# Redesigning a minibinder for proteasome lid subunit RPN8/RPN11

The target is proteasome lid subunit RPN8/RPN11 from Bacillaceae.

Target sequence: MAPAMGANGINDSLKNEAPPKDYKIKRDIYERIIAYCEKALPNEACGLLSEVGSVGSSIWPIKNESLNRNRFFMSVDAIKRAFYKMEEKGEHLSAIFHSHPSTPPIPSSYDIKNNPYRSLAYIIVSFYKGKADMACFKMDGKTIAPMKIIIIDD

Starting binder sequence: MSRRRRRRLRRIAKLFRQLEREARRIIRAYNRSGDPDDDADDLDEELEFLIDRYLHMIAAEYRRR

Folding the sequences together gives this model.
Amino acid sequence: MAPAMGANGINDSLKNEAPPKDYKIKRDIYERIIAYCEKALPNEACGLLSEVGSVGSSIWPIKNESLNRNRFFMSVDAIKRAFYKMEEKGEHLSAIFHSHPSTPPIPSSYDIKNNPYRSLAYIIVSFYKGKADMACFKMDGKTIAPMKIIIIDD
Amino acid sequence: MSRRRRRRLRRIAKLFRQLEREARRIIRAYNRSGDPDDDADDLDEELEFLIDRYLHMIAAEYRRR
Repeated sequence: MAPAMGANGINDSLKNEAPPKDYKIKRDIYERIIAYCEKALPNEACGLLSEVGSVGSSIWPIKNESLNRNRFFMSVDAIKRAFYKMEEKGEHLSAIFHSHPSTPPIPSSYDIKNNPYRSLAYIIVSFYKGKADMACFKMDGKTIAPMKIIIIDD
Repeated sequence: MSRRRRRRLRRIAKLFRQLEREARRIIRAYNRSGDPDDDADDLDEELEFLIDRYLHMIAAEYRRR
């Protein structure tokens, strides 16, 4: 099924609920997320991002250990190791990301279902129709707000 | 390391220990079922929800004063 809830559909449904906040990210990190996810094709890739001064500044790739090809899963040990490396760099966990190898960068009903309130940005990288694309969302289980990605040069 | 940062990291370490305990409980319950047809998707889904909850609590520690 391709409910293919285009980004427009989600954006329209959320535009009057809460203003989206920006997710700022360094250009080289933006490019590295895409390259990492592309290298994993046709499999889903996932990982974490950390920030300094509200700017996404490091990528933390994590092995996708899901038993289901259409999902991603990060082990607790991998998350913990990444977290303490972030702390060593003086950076703070700011986002979770995963890829959609062949569907648009829109949260699936599974991605939305039963999500708890979150302070993390939720990033989806897509290779739908062979085009790399990235979308960012903030989710709290009741609402989904798109977040504008702002790429910071230097 | 400041006292505030040290207290935050202690709270976060506690959250990771709780997460690890709960994850082991879920995995053990799945393994004890003995049913080869138990859906691995259900295990992955339950662990994902658990991890998401704890990641939210961990991230929220940076909003505390």

All structures and binding effects described here come from computation, not from measurements at the bench.

## I12W+Y62F

What happens when the binder's Ile12 grows and its Tyr62 loses a hydroxyl? Both pack against the target's Phe83, one from each binder helix. Tyr62 also touches the target's His92 and hydrogen-bonds to its Glu87.

Prediction: The mutant ranks far worse, with no reliable binding pose. Tryptophan may crowd Phe83, and phenylalanine cannot make the Glu87 bond, but either change could be responsible.

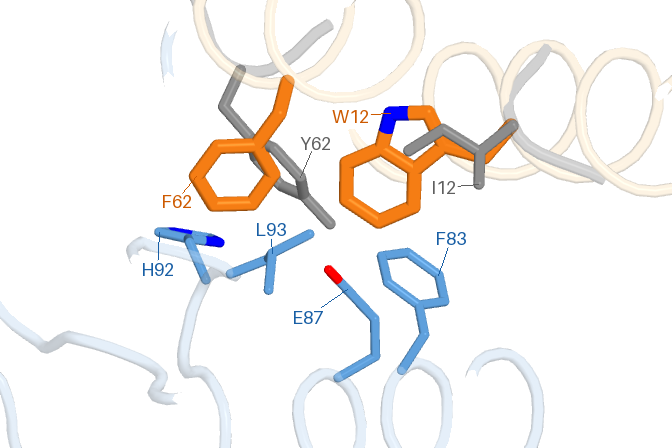
I12W+Y62F placed on the earlier pose near the target's Phe83, Glu87 and His92, with old side chains gray, new ones orange and target residues blue. Each close-up shows one of several predicted models, with close polar atoms joined by dashes; only those that persist from model to model count as bonds in the text.

## E45F

Can a ring replace Glu45, on the binder's second helix? The glutamate lies against the target's Tyr110 and forms a salt bridge with its Lys113.

Prediction: Binding is predicted to stay about level. Phe45 packs against Tyr110 and the target's Arg71, which may offset the lost salt bridge. The starting design remains the current lead.

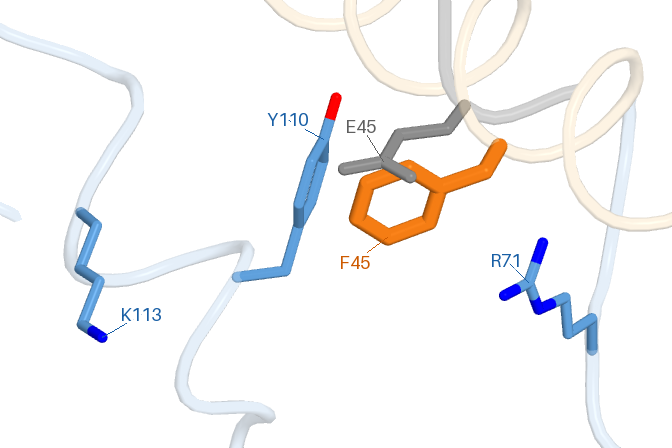
E45F beside the target's Arg71, Tyr110 and Lys113.

## D44I

How does isoleucine fare in place of the binder's Asp44? From the second helix, this aspartate hydrogen-bonds to a target loop at Ser66 and the backbone of Leu67.

Prediction: The change is predicted to diminish binding sharply, and no trustworthy pose emerges. Isoleucine's side chain cannot form hydrogen bonds, so it probably leaves the loop's polar groups unsatisfied.

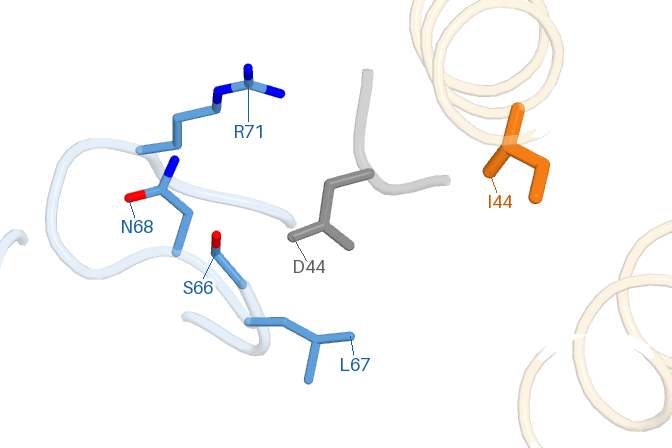
D44I overlaid on the earlier pose by the target's Ser66, Leu67 and Asn68.

## D44Q+R53A

What about glutamine at that loop-binding position, together with alanine for the binder's Arg53? The arginine, also on the second helix, makes no consistent target contact.

Prediction: The predicted effect is strongly negative, and the binder's placement is uncertain. Glutamine can still hydrogen-bond and Arg53 had no steady partner, so the contacts offer no clear explanation.

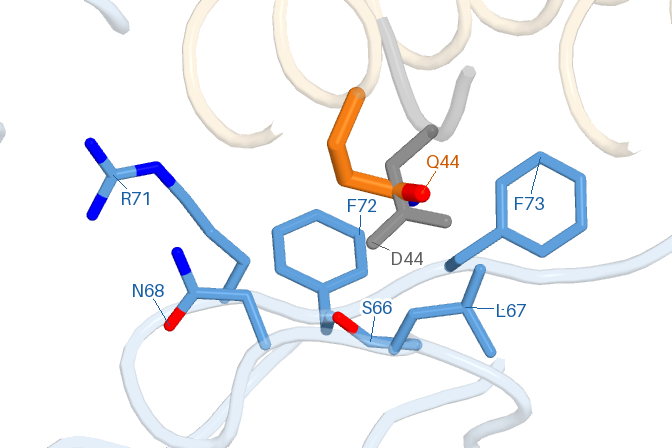
D44Q by the target's Ser66, Leu67, Arg71 and Phe73.

## A13L+E48D

What follows from enlarging the binder's Ala13 and shortening its Glu48? Ala13, on the first helix, only grazes the target's Tyr84. Glu48, on the second, packs against the target's Tyr110 and hydrogen-bonds to it.

Prediction: This pair ranks much worse and yields no dependable pose. Aspartate may fall short of Tyr110, or leucine may fit poorly near Tyr84.

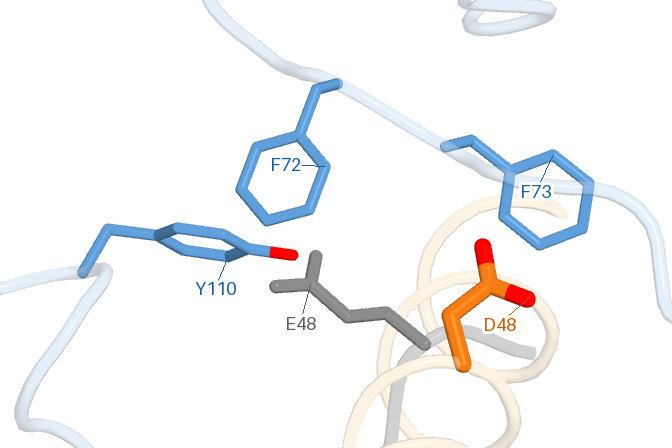
E48D superimposed on the earlier pose near the target's Phe72, Phe73 and Tyr110.

## A13E+D44Q

How does the binder respond to glutamate at 13 and glutamine at 44? Again, the alanine skims the target's Tyr84, while the aspartate holds its Ser66 and Leu67.

Prediction: The mutant is predicted to bind better and becomes the current lead.

Gln44 keeps the Ser66 bond, adds one to the backbone of the target's Phe72, and packs against Ser66, Arg71 and Phe73. Glu13 scarcely meets Tyr84, and the binder's Asp41 loses its backbone bond to Arg71. Glutamine's longer reach is a plausible benefit, but it fared badly alongside R53A, so the credit belongs to this pair.

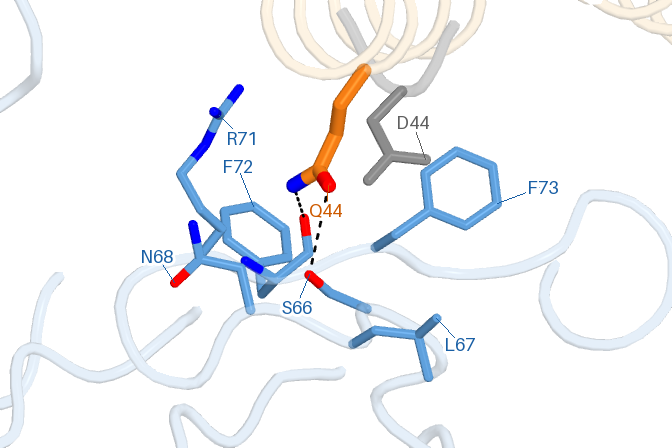
D44Q among the target's Ser66, Arg71, Phe72 and Phe73.

## I12G+L19K

What if two hydrophobic residues on the binder's first helix become glycine and lysine? Ile12 rests on the target's Phe83, and Leu19 on its Val76.

Prediction: The changes are predicted to destabilize the complex greatly, leaving no convincing pose. Glycine removes packing and tends to loosen helices, while lysine brings charge to a nonpolar contact. Either could be costly.

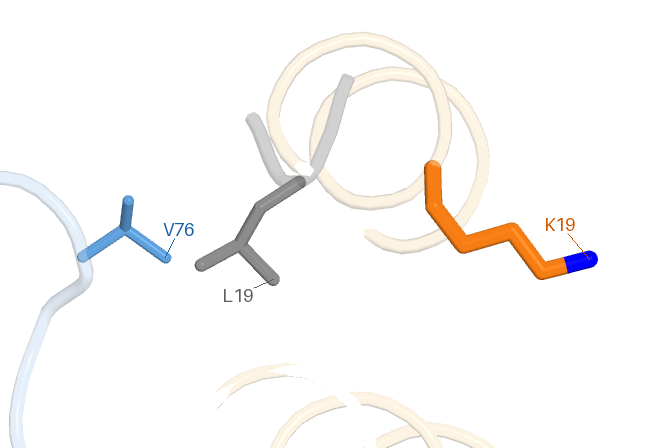
L19K mapped onto the earlier pose next to the target's Val76.

## F49T

Does the size of the binder's Phe49 matter? Its ring extends from the second helix to pack against the target's Asn114.

Prediction: The ranking hardly moves, and the current lead stands. Thr49 just brushes Asn114, suggesting that the ring contributes little.

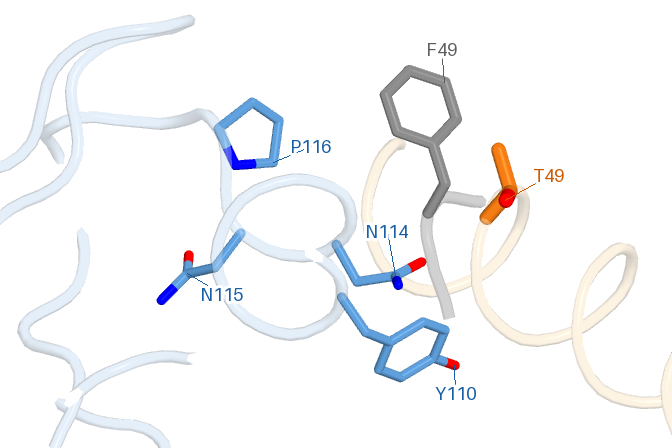
F49T near the target's Tyr110 and Asn114.

## E48K

What does reversing the charge at binder position 48 do? In the current lead, Glu48 no longer bonds to the target's Tyr110 and makes only glancing contact with its Arg71 and Phe72.

Prediction: This change is predicted to boost binding greatly, and it is carried forward.

Lys48 packs against the target's Phe72 and Phe73. Its long hydrocarbon stem probably suits those rings, and the swap removes a negative charge from a face that seems to have little use for one at this spot. Elsewhere, the binder's Glu13 gains a hydrogen bond to Tyr84, its Gln44 trades the Ser66 bond for one to the Glu65 backbone, and its Tyr62 leaves Phe83.

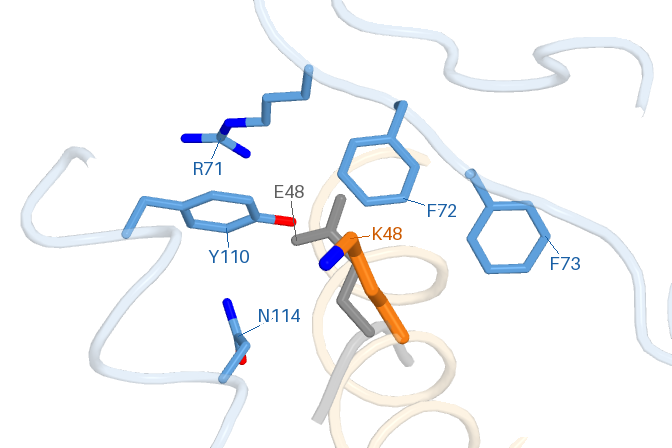
E48K alongside the target's Arg71, Phe72 and Phe73.

## A23Y+D52H

How do rings fare at binder positions 23 and 52? Ala23, on the first helix, has no regular target partner. Asp52, on the second, lightly touches the target's Ile96, Asn114 and Tyr122.

Prediction: The mutant is predicted to bind far worse. Tyr23 packs against the target's Ser66 and Phe73, and His52 against Ile96 and Tyr122, but the pose shifts. The binder's Arg5 loses its hold on Glu87, and its Leu9 comes off Phe83. The new contacts apparently do not repay those losses.

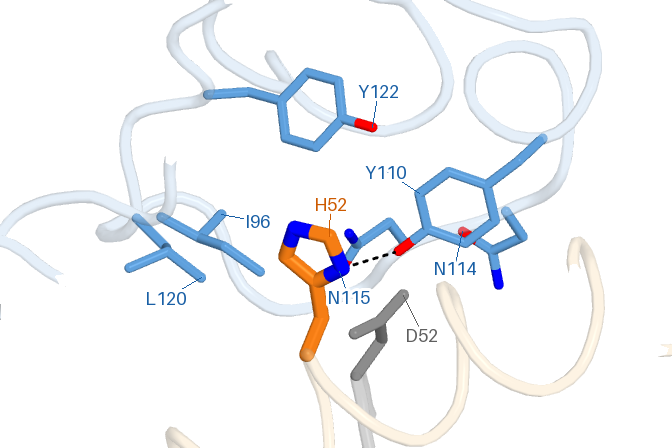
D52H near the target's Ile96, Asn114 and Tyr122.

## D52H+R53G

What if histidine at 52 comes with glycine next door? The binder's Asp52 sits loosely by the target's Ile96, and its Arg53 now packs against the target's Tyr117.

Prediction: The predicted effect is positive, making this the current lead.

His52 packs against the target's Phe72 and Ile96, while Gly53 only skirts Asn114, Pro116 and Tyr117. The binder's His56 gains packing and a backbone hydrogen bond with Ser119, and its Phe49 meets Lys113. Histidine likely suits the hydrophobic patch better than aspartate, and glycine may let the target loop approach, though neither change is tested alone.

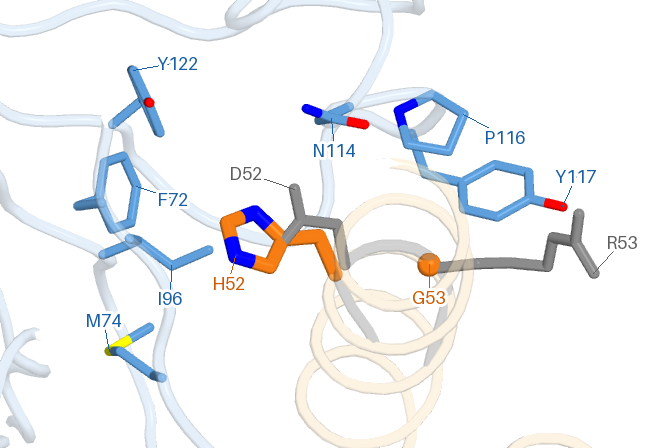
D52H+R53G with the target's Phe72, Ile96, Pro116 and Tyr117.

## R7E+F49T

Does a charge reversal on the first helix alter the response to threonine at 49? The binder's Arg7 has no lasting target contact, and its Phe49 leans on the target's Lys113.

Prediction: The predicted effect is roughly neutral, so neither change is kept. Glu7 also finds no steady partner. The binder's Thr49 and Glu45 hydrogen-bond to the target's Asn114, perhaps balancing the lost packing.

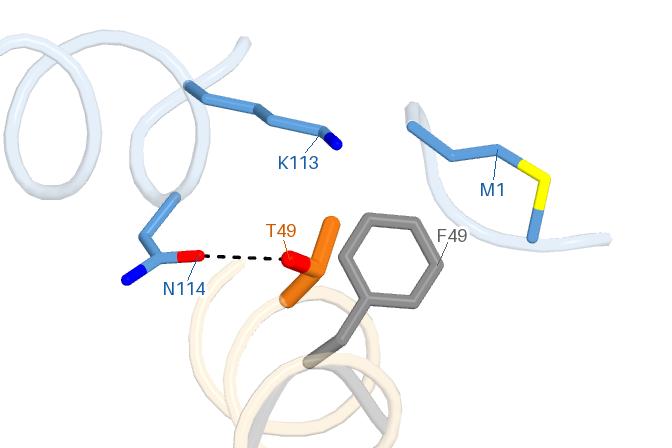
F49T by the target's Lys113 and Asn114.

## D42E+F49T

And if F49T accompanies a longer acid at binder position 42? Asp42, on the second helix, does not consistently reach the target, while Phe49 contacts the target's Lys113.

Prediction: This mutant ranks about even with the current lead and is set aside. Glu42 stays unengaged, Thr49 again bonds to the target's Asn114, and the binder's Ile58 picks up packing on Phe83, all without clear benefit.

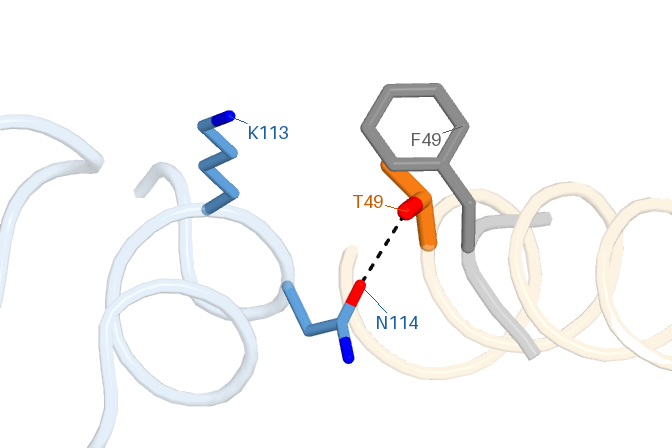
F49T with the target's Lys113 and Asn114.

## D41E+R63Y

What comes of changing both ends of the binder's second helix? Asp41 grazes the target's Leu67, Asn68 and Arg71. Arg63 packs against the target's Ser119 and hydrogen-bonds to its backbone, despite the like charge of Lys138 nearby.

Prediction: The pair is predicted to diminish binding substantially. Glu41 only brushes Leu67, and Tyr63 makes scant contact with Ser119. The binder's Glu13, Phe49 and His56 also lose contacts. Losing arginine's backbone bond is a plausible cause, but D41E may share the blame.

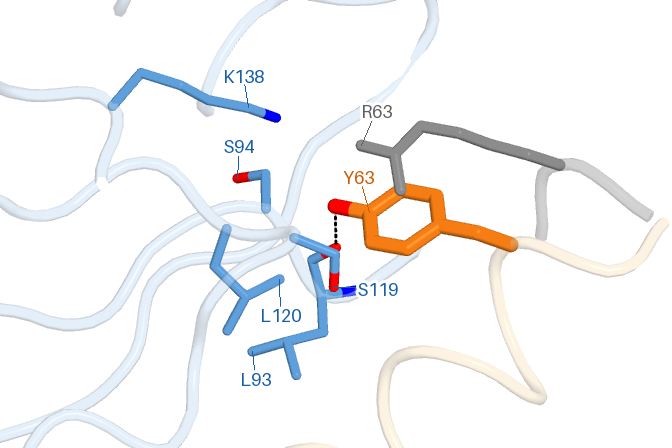
R63Y near the target's Ser119, Leu120 and Lys138.

## F49V

How does a small nonpolar residue compare with the binder's Phe49, which packs against the target's Lys113?

Prediction: Predicted binding is essentially unchanged, and the current lead holds. Val49 makes faint contact with the target's Asn114, while the binder's Ile58 meets Phe83. With phenylalanine, threonine and valine faring alike, position 49 appears permissive.

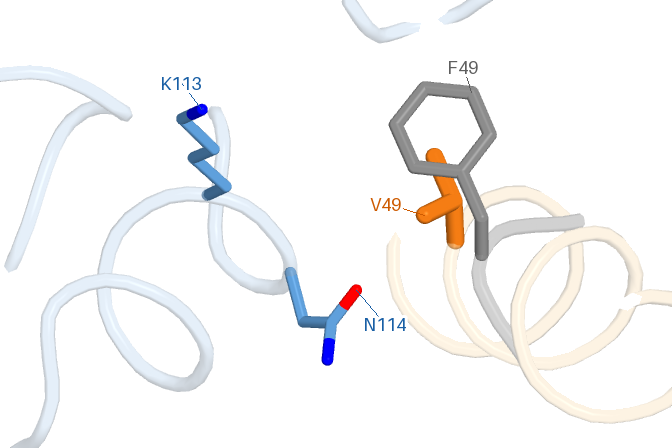
F49V beside the target's Lys113 and Asn114.

## A23Y

What does tyrosine at binder position 23 do by itself? Ala23 still has no stable contact with the target.

Prediction: The change is predicted to destabilize the complex severely. Tyr23 finds no steady partner, yet the pose shifts. The binder's Glu13 and Arg17 gain salt bridges to the target's Lys80 and Asp77, respectively, while its Arg5 and Leu9 again let go of Glu87 and Phe83. The bulky ring may reposition the first helix, which could also explain the result for A23Y+D52H.

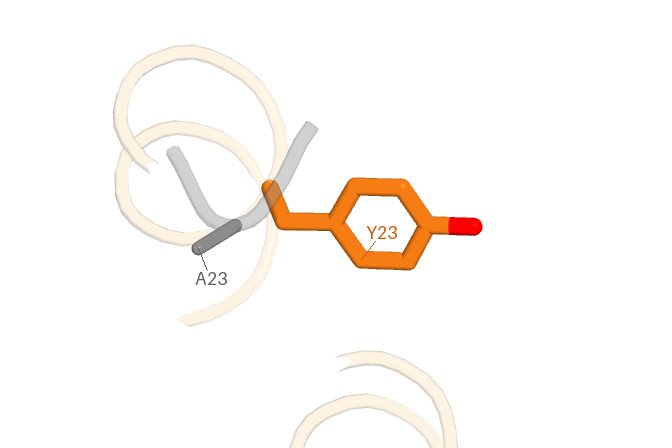
A23Y with the old binder laid onto the new pose, where no target residue is near enough to draw.

## The final design

The best design overall carries A13E+D44Q+E48K+D52H+R53G. It is predicted to bind far better than the starting design, and its interface is modelled with confidence.

Final binder sequence: MSRRRRRRLRRIEKLFRQLEREARRIIRAYNRSGDPDDDADDLQEELKFLIHGYLHMIAAEYRRR

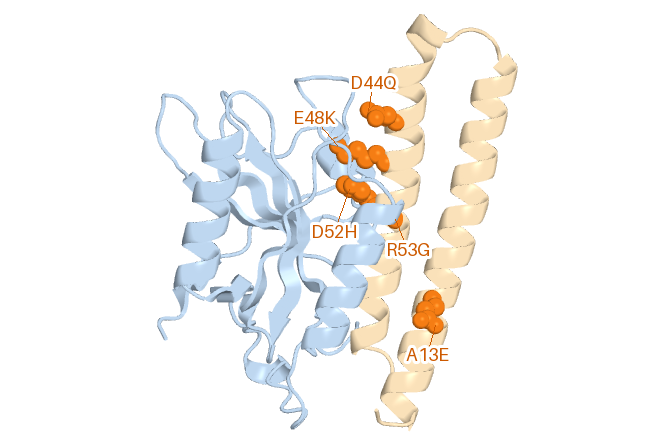
The final complex, with the target pale blue, the binder pale orange and side chains that differ from the start as orange spheres.

## What this target wants from a binder

On the binder's first helix, the predictions favor hydrophobic Leu9, Ile12, Phe16 and Leu19 along the target helix bearing Val76, Ile79 and Phe83. Polar residues flank them, with binder Arg5 meeting target Glu87, Glu13 meeting Tyr84, and Glu20 meeting Lys80.

On the second helix, they favor a long hydrogen-bonding glutamine at 44 for the target's Glu65 to Leu67 loop, and histidine at 52, paired with glycine at 53, against the target's Phe72 and Ile96. The clearest single gain is lysine at 48, which packs on Phe72 and Phe73 and, in the final model, bonds to the Phe72 backbone. Binder Leu47, Ile51, Leu55 and Ala59 supply nonpolar packing, His56 and Arg63 bond to the target's backbone around Ser119, and Tyr62 bonds to its Glu87. Binder positions 45 and 49 appear more forgiving.

The predictions argue against isoleucine at 44 and tyrosine at 23. Changes at 12, 19, 41, 62 and 63 call for caution, although they fared badly only in pairs. Above all, the models favor new contacts that leave the binder's hold on the target's Phe83 and Glu87 in place.